# An antibody Fv against a bacterial lipoyl-binding domain

The surface covered by this antibody was a patch of strands and loops on a bacterial lipoyl-binding domain-containing protein. It offered a cluster of methionines, an exposed lysine and several glutamates.

Target sequence: MSTSDLLSEMPGSVVSIEKTVGDSVEADETILVIEAMKMEIPVAAPRAGKISTILVGPGDQISEGQKLAVIEF

Starting binder, heavy and light variable domains: VH: EVQLVQSGAEVKKPGESLKISCKGSGYDFTMYPTGWVRQMPGKGLEWMGYILPVISYTRYSEKFKVQVTISADKSISTAYLQWSSLKASDTAMYYCARDDEIEGYVVQLAVWGQGTLVTVSS VL: DIVMTQTPLSLSVTPGQPASISCRSSQSLVNSDGNNDLHWYLQKPGQSPQLLIYEASNRFSGVPDRFSGSGSGTDFTLKISRVEAEDVGVYYCMQDGEVPYTFGQGTKVEIK

Residues are numbered sequentially along each chain, and binder residues are marked heavy or light. All structures and changes in binding described here came from computation, not experiment.

In the starting model, the heavy chain lay against the target's nonpolar M10, M37, M39, I41 and P42. Heavy Y57, V106 and Q108 hydrogen bonded to target E40, K38 and M37, respectively, while light D37, E55 and D96 formed salt bridges with target K38. Each step applied one or more replacements to the best design so far.

## CDR-H3 and the periphery of the site

In step 1, the binder bearing heavy V107I was predicted to engage the target about as tightly as the starting design. Neither side chain made lasting contact from this CDR-H3 position, so the added carbon apparently had nothing to act on. Valine was retained.

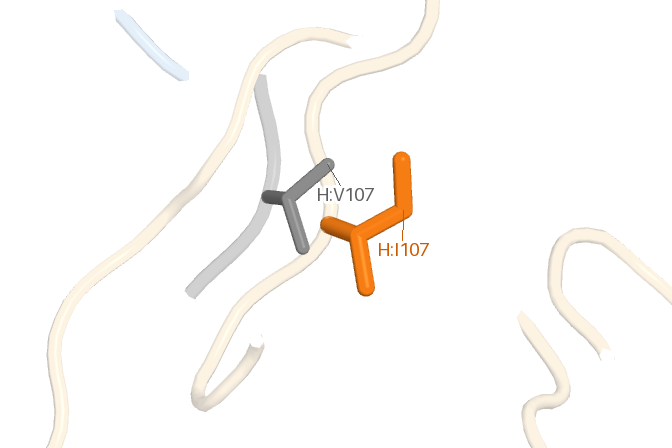
Heavy V107I, with no target residue near enough to draw; close-ups show the old side chain in gray, the new one in orange and target residues in blue. Here and below, any dashes link polar atoms that lie close in one sampled model; the discussion ignores those that don't recur across predictions.

Step 2 tested heavy V106I, and the result was essentially unchanged predicted binding. Both residues rested against target M37 and K38 and hydrogen bonded to K38 through their own backbone, a bond that needs no particular side chain. The starting design stood.

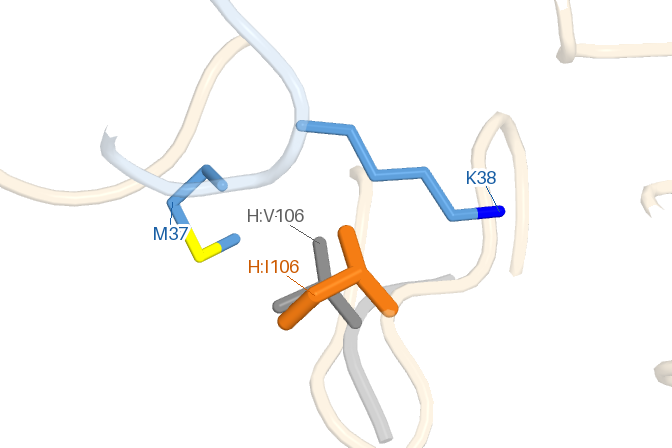
Heavy V106I beside target M37 and K38.

Once heavy I55V and light S32K were introduced in step 3, the modelled interaction strengthened. In CDR-H2, the shorter valine kept isoleucine's contact with target E9 but lost that with I41. In CDR-L1, lysine formed a salt bridge with target E35, where serine had had no steady partner. Although the new charge pair was the more conspicuous change, this comparison could not assign the gain to either replacement. Both were carried forward.

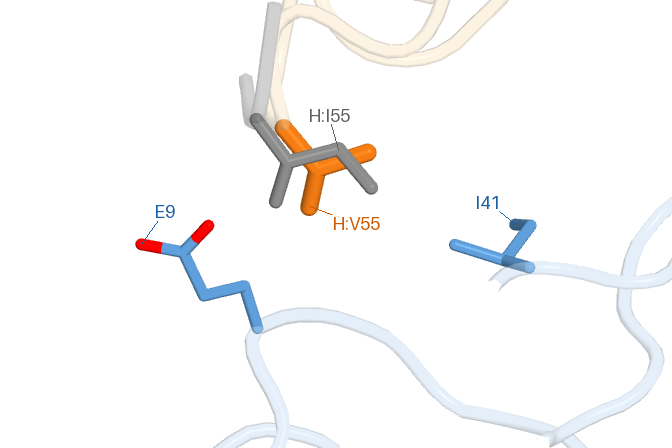
Heavy I55V with target E9 and I41.

For the binder carrying heavy T30K and T34I, in step 4, computed association was favored over the best design so far. Neither CDR-H1 position held a steady target contact before or after, so the contacts did not explain the gain. An effect on loop shape was possible, and the pair was kept.

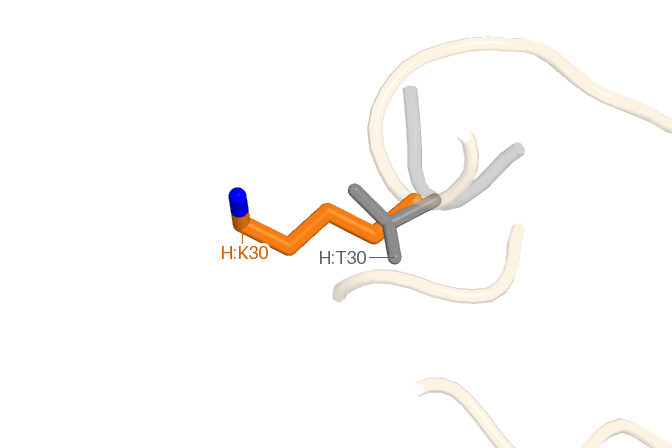
Heavy T30K, with no target residue close enough to show.

Step 5 introduced heavy Y105V, and predicted affinity was roughly maintained. Neither residue engaged the target steadily from this CDR-H3 site. Elsewhere, heavy Q108 lost its hydrogen bond to the backbone of target M37, and light E55 its salt bridge with target K38, which suggested that neither was essential. The replacement was not adopted.

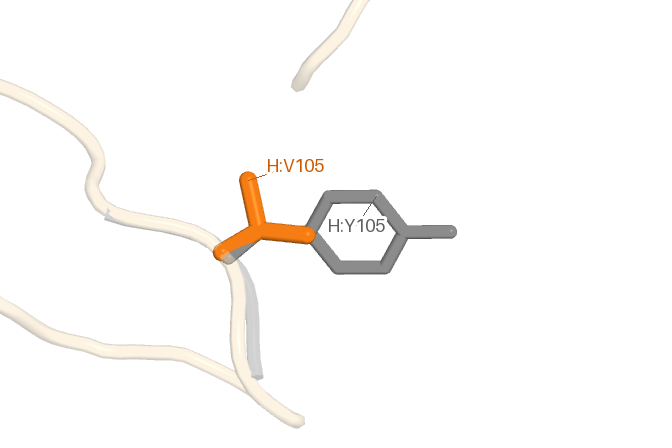
Heavy Y105V, with no target residue within drawing distance.

## The target's methionines and neighboring glutamates

Relative to the best design so far, heavy P33L with heavy Y57R, in step 6, was predicted to disfavor complex formation strongly. In CDR-H1, leucine touched target M37 and M39, as proline had. In CDR-H2, arginine preserved tyrosine's hydrogen bond to the backbone of target E40 and its contact with P42, and also reached M39. Lost contacts therefore offered no explanation. Proline's rigidity or tyrosine's flat ring may have mattered, but the two were not separated here. Both replacements were dropped.

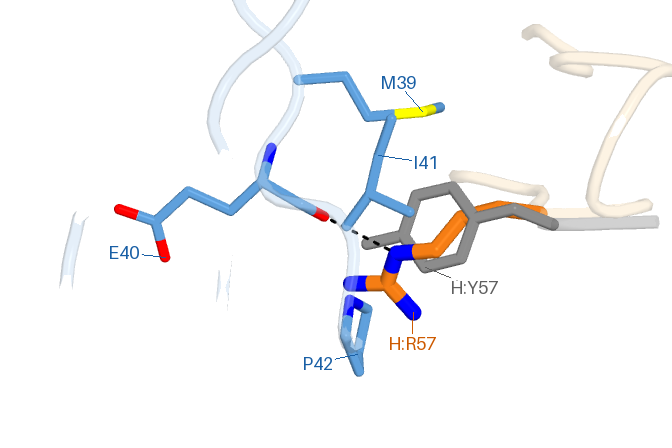
Heavy Y57R with target M39, E40, I41 and P42.

In step 7, the binder bearing heavy D99E was expected to hold the target less tightly than the best design so far. This CDR-H3 aspartate only grazed target M37. The longer glutamate pressed against it, and heavy Q108 lost its bond to the M37 backbone. Because that bond had vanished harmlessly in step 5, a likelier cause was crowding, or a charge pushed against a nonpolar side chain. Aspartate stayed.

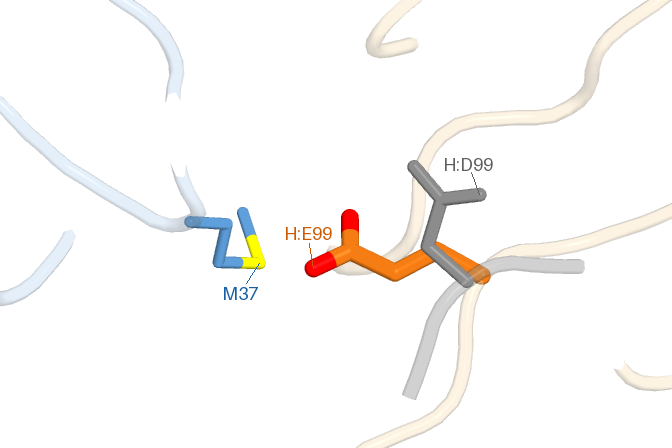
Heavy D99E next to target M37.

Step 8 combined heavy M31H with light E55D, and on balance predicted binding was little affected. In CDR-H1, methionine's contact with target M10 gave way to histidine's hydrogen bonds with target E64 and the backbone of E9. In CDR-L2, the shorter aspartate no longer paired with target K38. The replacements may each have been neutral or may have offset one another, and neither was kept.

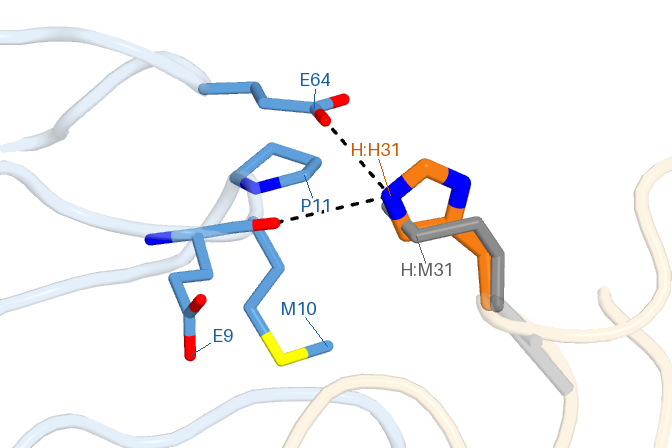
Heavy M31H among target E9, M10, P11 and E64.

Once heavy Y57G was made in step 9, the computed interaction weakened sharply. Tyrosine had bonded to the backbone of target E40 and leaned on P42, whereas glycine merely brushed M39. A ring that covers nonpolar surface while its hydroxyl meets an exposed backbone seemed well suited to this strand, and glycine may also have loosened the loop. Tyrosine was retained.

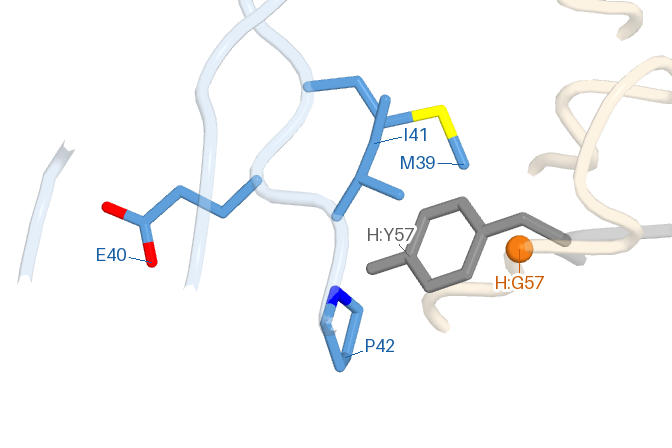
Heavy Y57G alongside target M39, E40, I41 and P42.

For the binder carrying light K32H, in step 10, predicted association was about on par with the best design so far. Histidine gave up the salt bridge with target E35 and found no steady substitute. The bridge thus appeared to add little, as is common when water competes for surface charges. Lysine remained.

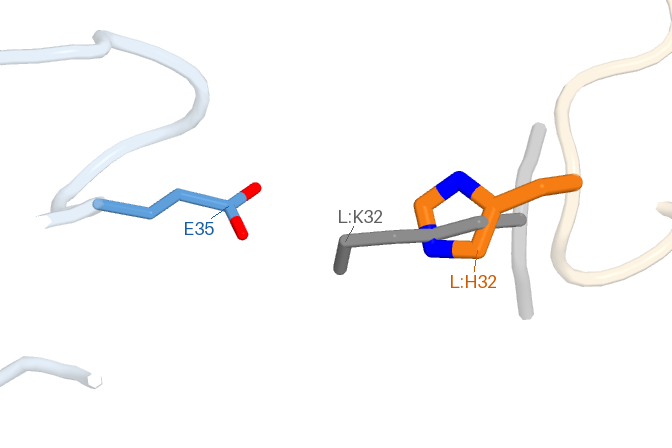
Light K32H near target E35.

## The loops surrounding target M37, K38 and M39

Step 11 introduced heavy L52W and light D96Y, and predicted affinity worsened greatly. In CDR-H2, tryptophan kept leucine's contacts with target M10, M39 and I41 and added A36 and M37. In CDR-L3, tyrosine abolished aspartate's salt bridge with target K38. The light E55 salt bridge and the hydrogen bonds from heavy V106 and Q108 disappeared too. The bulky tryptophan may have displaced the target, or removing the acid may have unsettled K38; the step could not distinguish these causes. Neither replacement went forward.

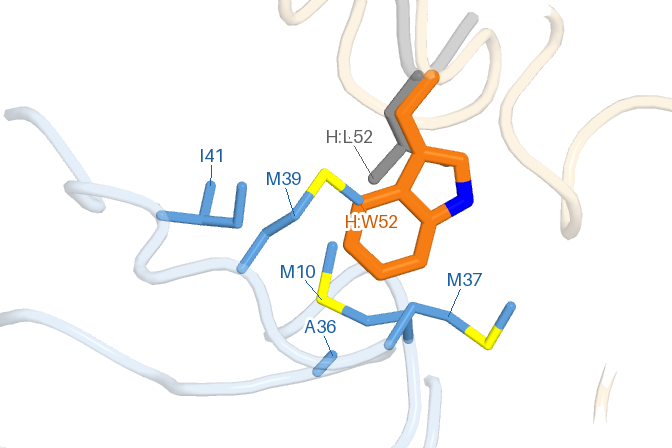
Heavy L52W with target M10, A36, M37, M39 and I41.

Relative to the best design so far, heavy L52V, in step 12, seemed to leave modelled complex formation largely unaffected. Valine still reached target M10, M39 and I41, so a smaller aliphatic side chain apparently sufficed for this nonpolar patch. Leucine was kept.

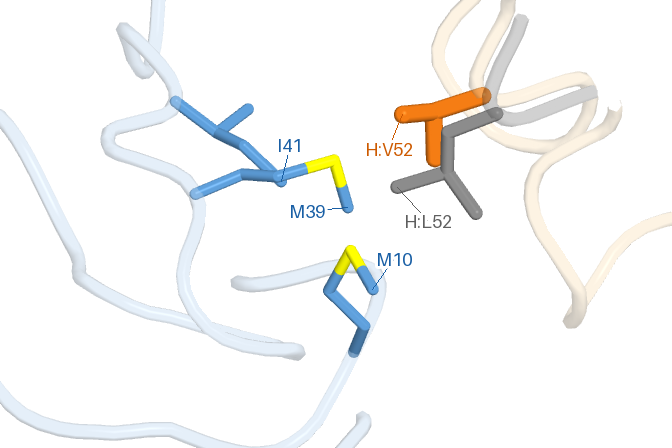
Heavy L52V with target M10, M39 and I41.

In step 13, the binder bearing heavy Y50N was predicted to engage the target more tightly than the best design so far. This CDR-H2 tyrosine had lain against target M39. Asparagine scarcely reached that methionine, but heavy R59 now settled against it. Removing the ring may have let neighboring side chains fit better around M39. The replacement was carried forward.

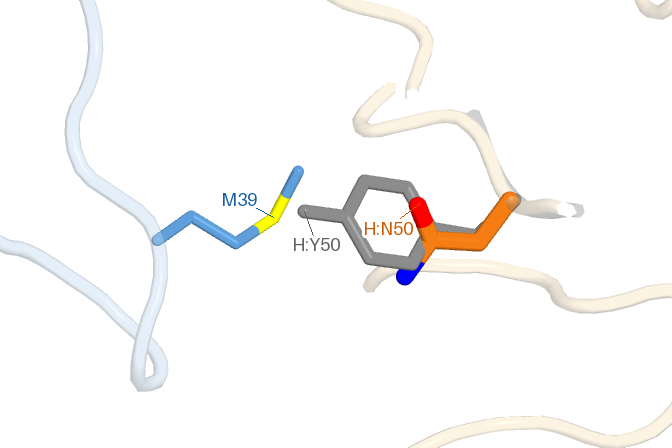
Heavy Y50N beside target M39.

Step 14 paired heavy V106I with light K32S, and the net result was much the same predicted binding. Isoleucine again reproduced valine's contacts with target M37 and K38. Serine surrendered the salt bridge with target E35, and light D96 lost its close packing against K38. This tolerance of the original serine hinted that heavy I55V had mattered in step 3, although it was never tested alone. The best design so far was unchanged.

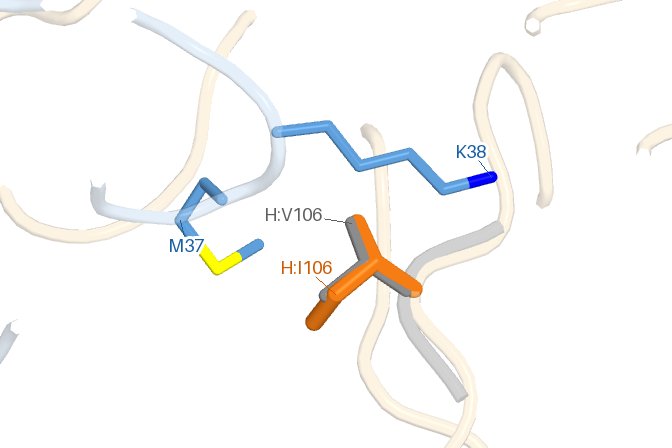
Heavy V106I with target M37 and K38.

Once heavy R59Q and light K32N were introduced in step 15, the modelled interaction persisted almost unaltered. Glutamine lay against target M39 as arginine had, suggesting that this contact needed no positive charge. Asparagine, like histidine and serine, did not engage target E35. Neither replacement was adopted.

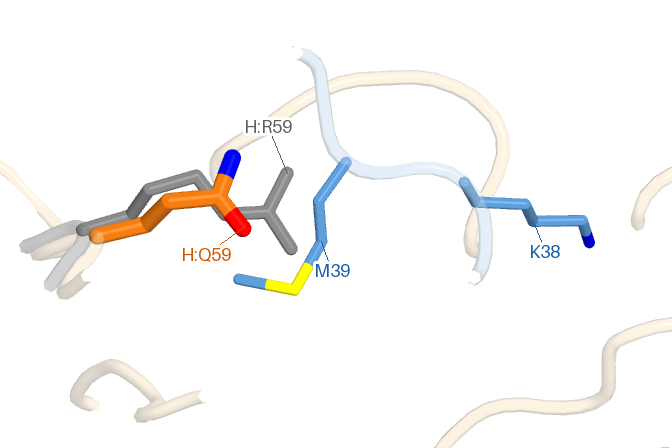
Heavy R59Q near target K38 and M39.

For the binder carrying heavy D99A, in step 16, computed association was favored over the best design so far. Alanine, like aspartate, only skimmed target M37. Elsewhere, heavy Y57 gained contact with target I41, while light D96 lost its packing against target K38 but kept the salt bridge. Alanine thus ranked above aspartate, which had ranked above glutamate, suggesting that a small, uncharged residue suited the space beside M37. Alanine was kept.

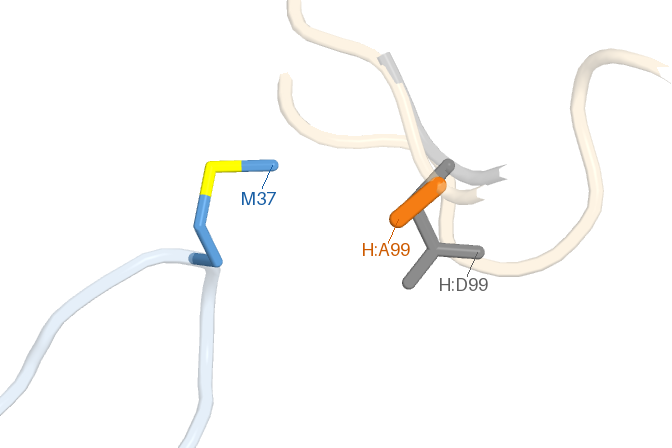
Heavy D99A next to target M37.

## The interface as a whole

The best design overall came from step 16 and was predicted to bind far better than the start, with a confidently modelled interface. It carried heavy T30K, T34I, Y50N, I55V and D99A, together with light S32K.

Final sequence: VH: EVQLVQSGAEVKKPGESLKISCKGSGYDFKMYPIGWVRQMPGKGLEWMGNILPVVSYTRYSEKFKVQVTISADKSISTAYLQWSSLKASDTAMYYCARADEIEGYVVQLAVWGQGTLVTVSS VL: DIVMTQTPLSLSVTPGQPASISCRSSQSLVNKDGNNDLHWYLQKPGQSPQLLIYEASNRFSGVPDRFSGSGSGTDFTLKISRVEAEDVGVYYCMQDGEVPYTFGQGTKVEIK

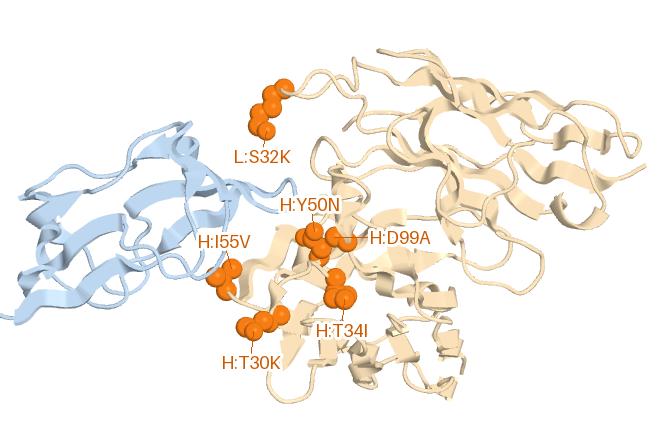
The final complex, with the target in pale blue, the binder in pale orange and side chains that differ from the start as orange spheres.

The predictions favored a binder that covered the target's methionines with compact nonpolar side chains, at heavy P33, L52 and V106, and met target K38 with acids, at light D37, E55 and D96. Of those acids, E55 appeared dispensable, D96 was changed only in a pair and D37 was never varied. The clearest single contribution came from heavy Y57, whose ring and hydroxyl complemented the target strand from M39 to P42. Light position 32, by contrast, tolerated several polar residues.

Near target M37 and M39, the models preferred modest size: alanine at heavy 99, asparagine over tyrosine at heavy 50, and either leucine or valine at heavy 52. They argued against removing the side chain at heavy 57, placing an acid at heavy 99, and combining heavy P33L with heavy Y57R or heavy L52W with light D96Y.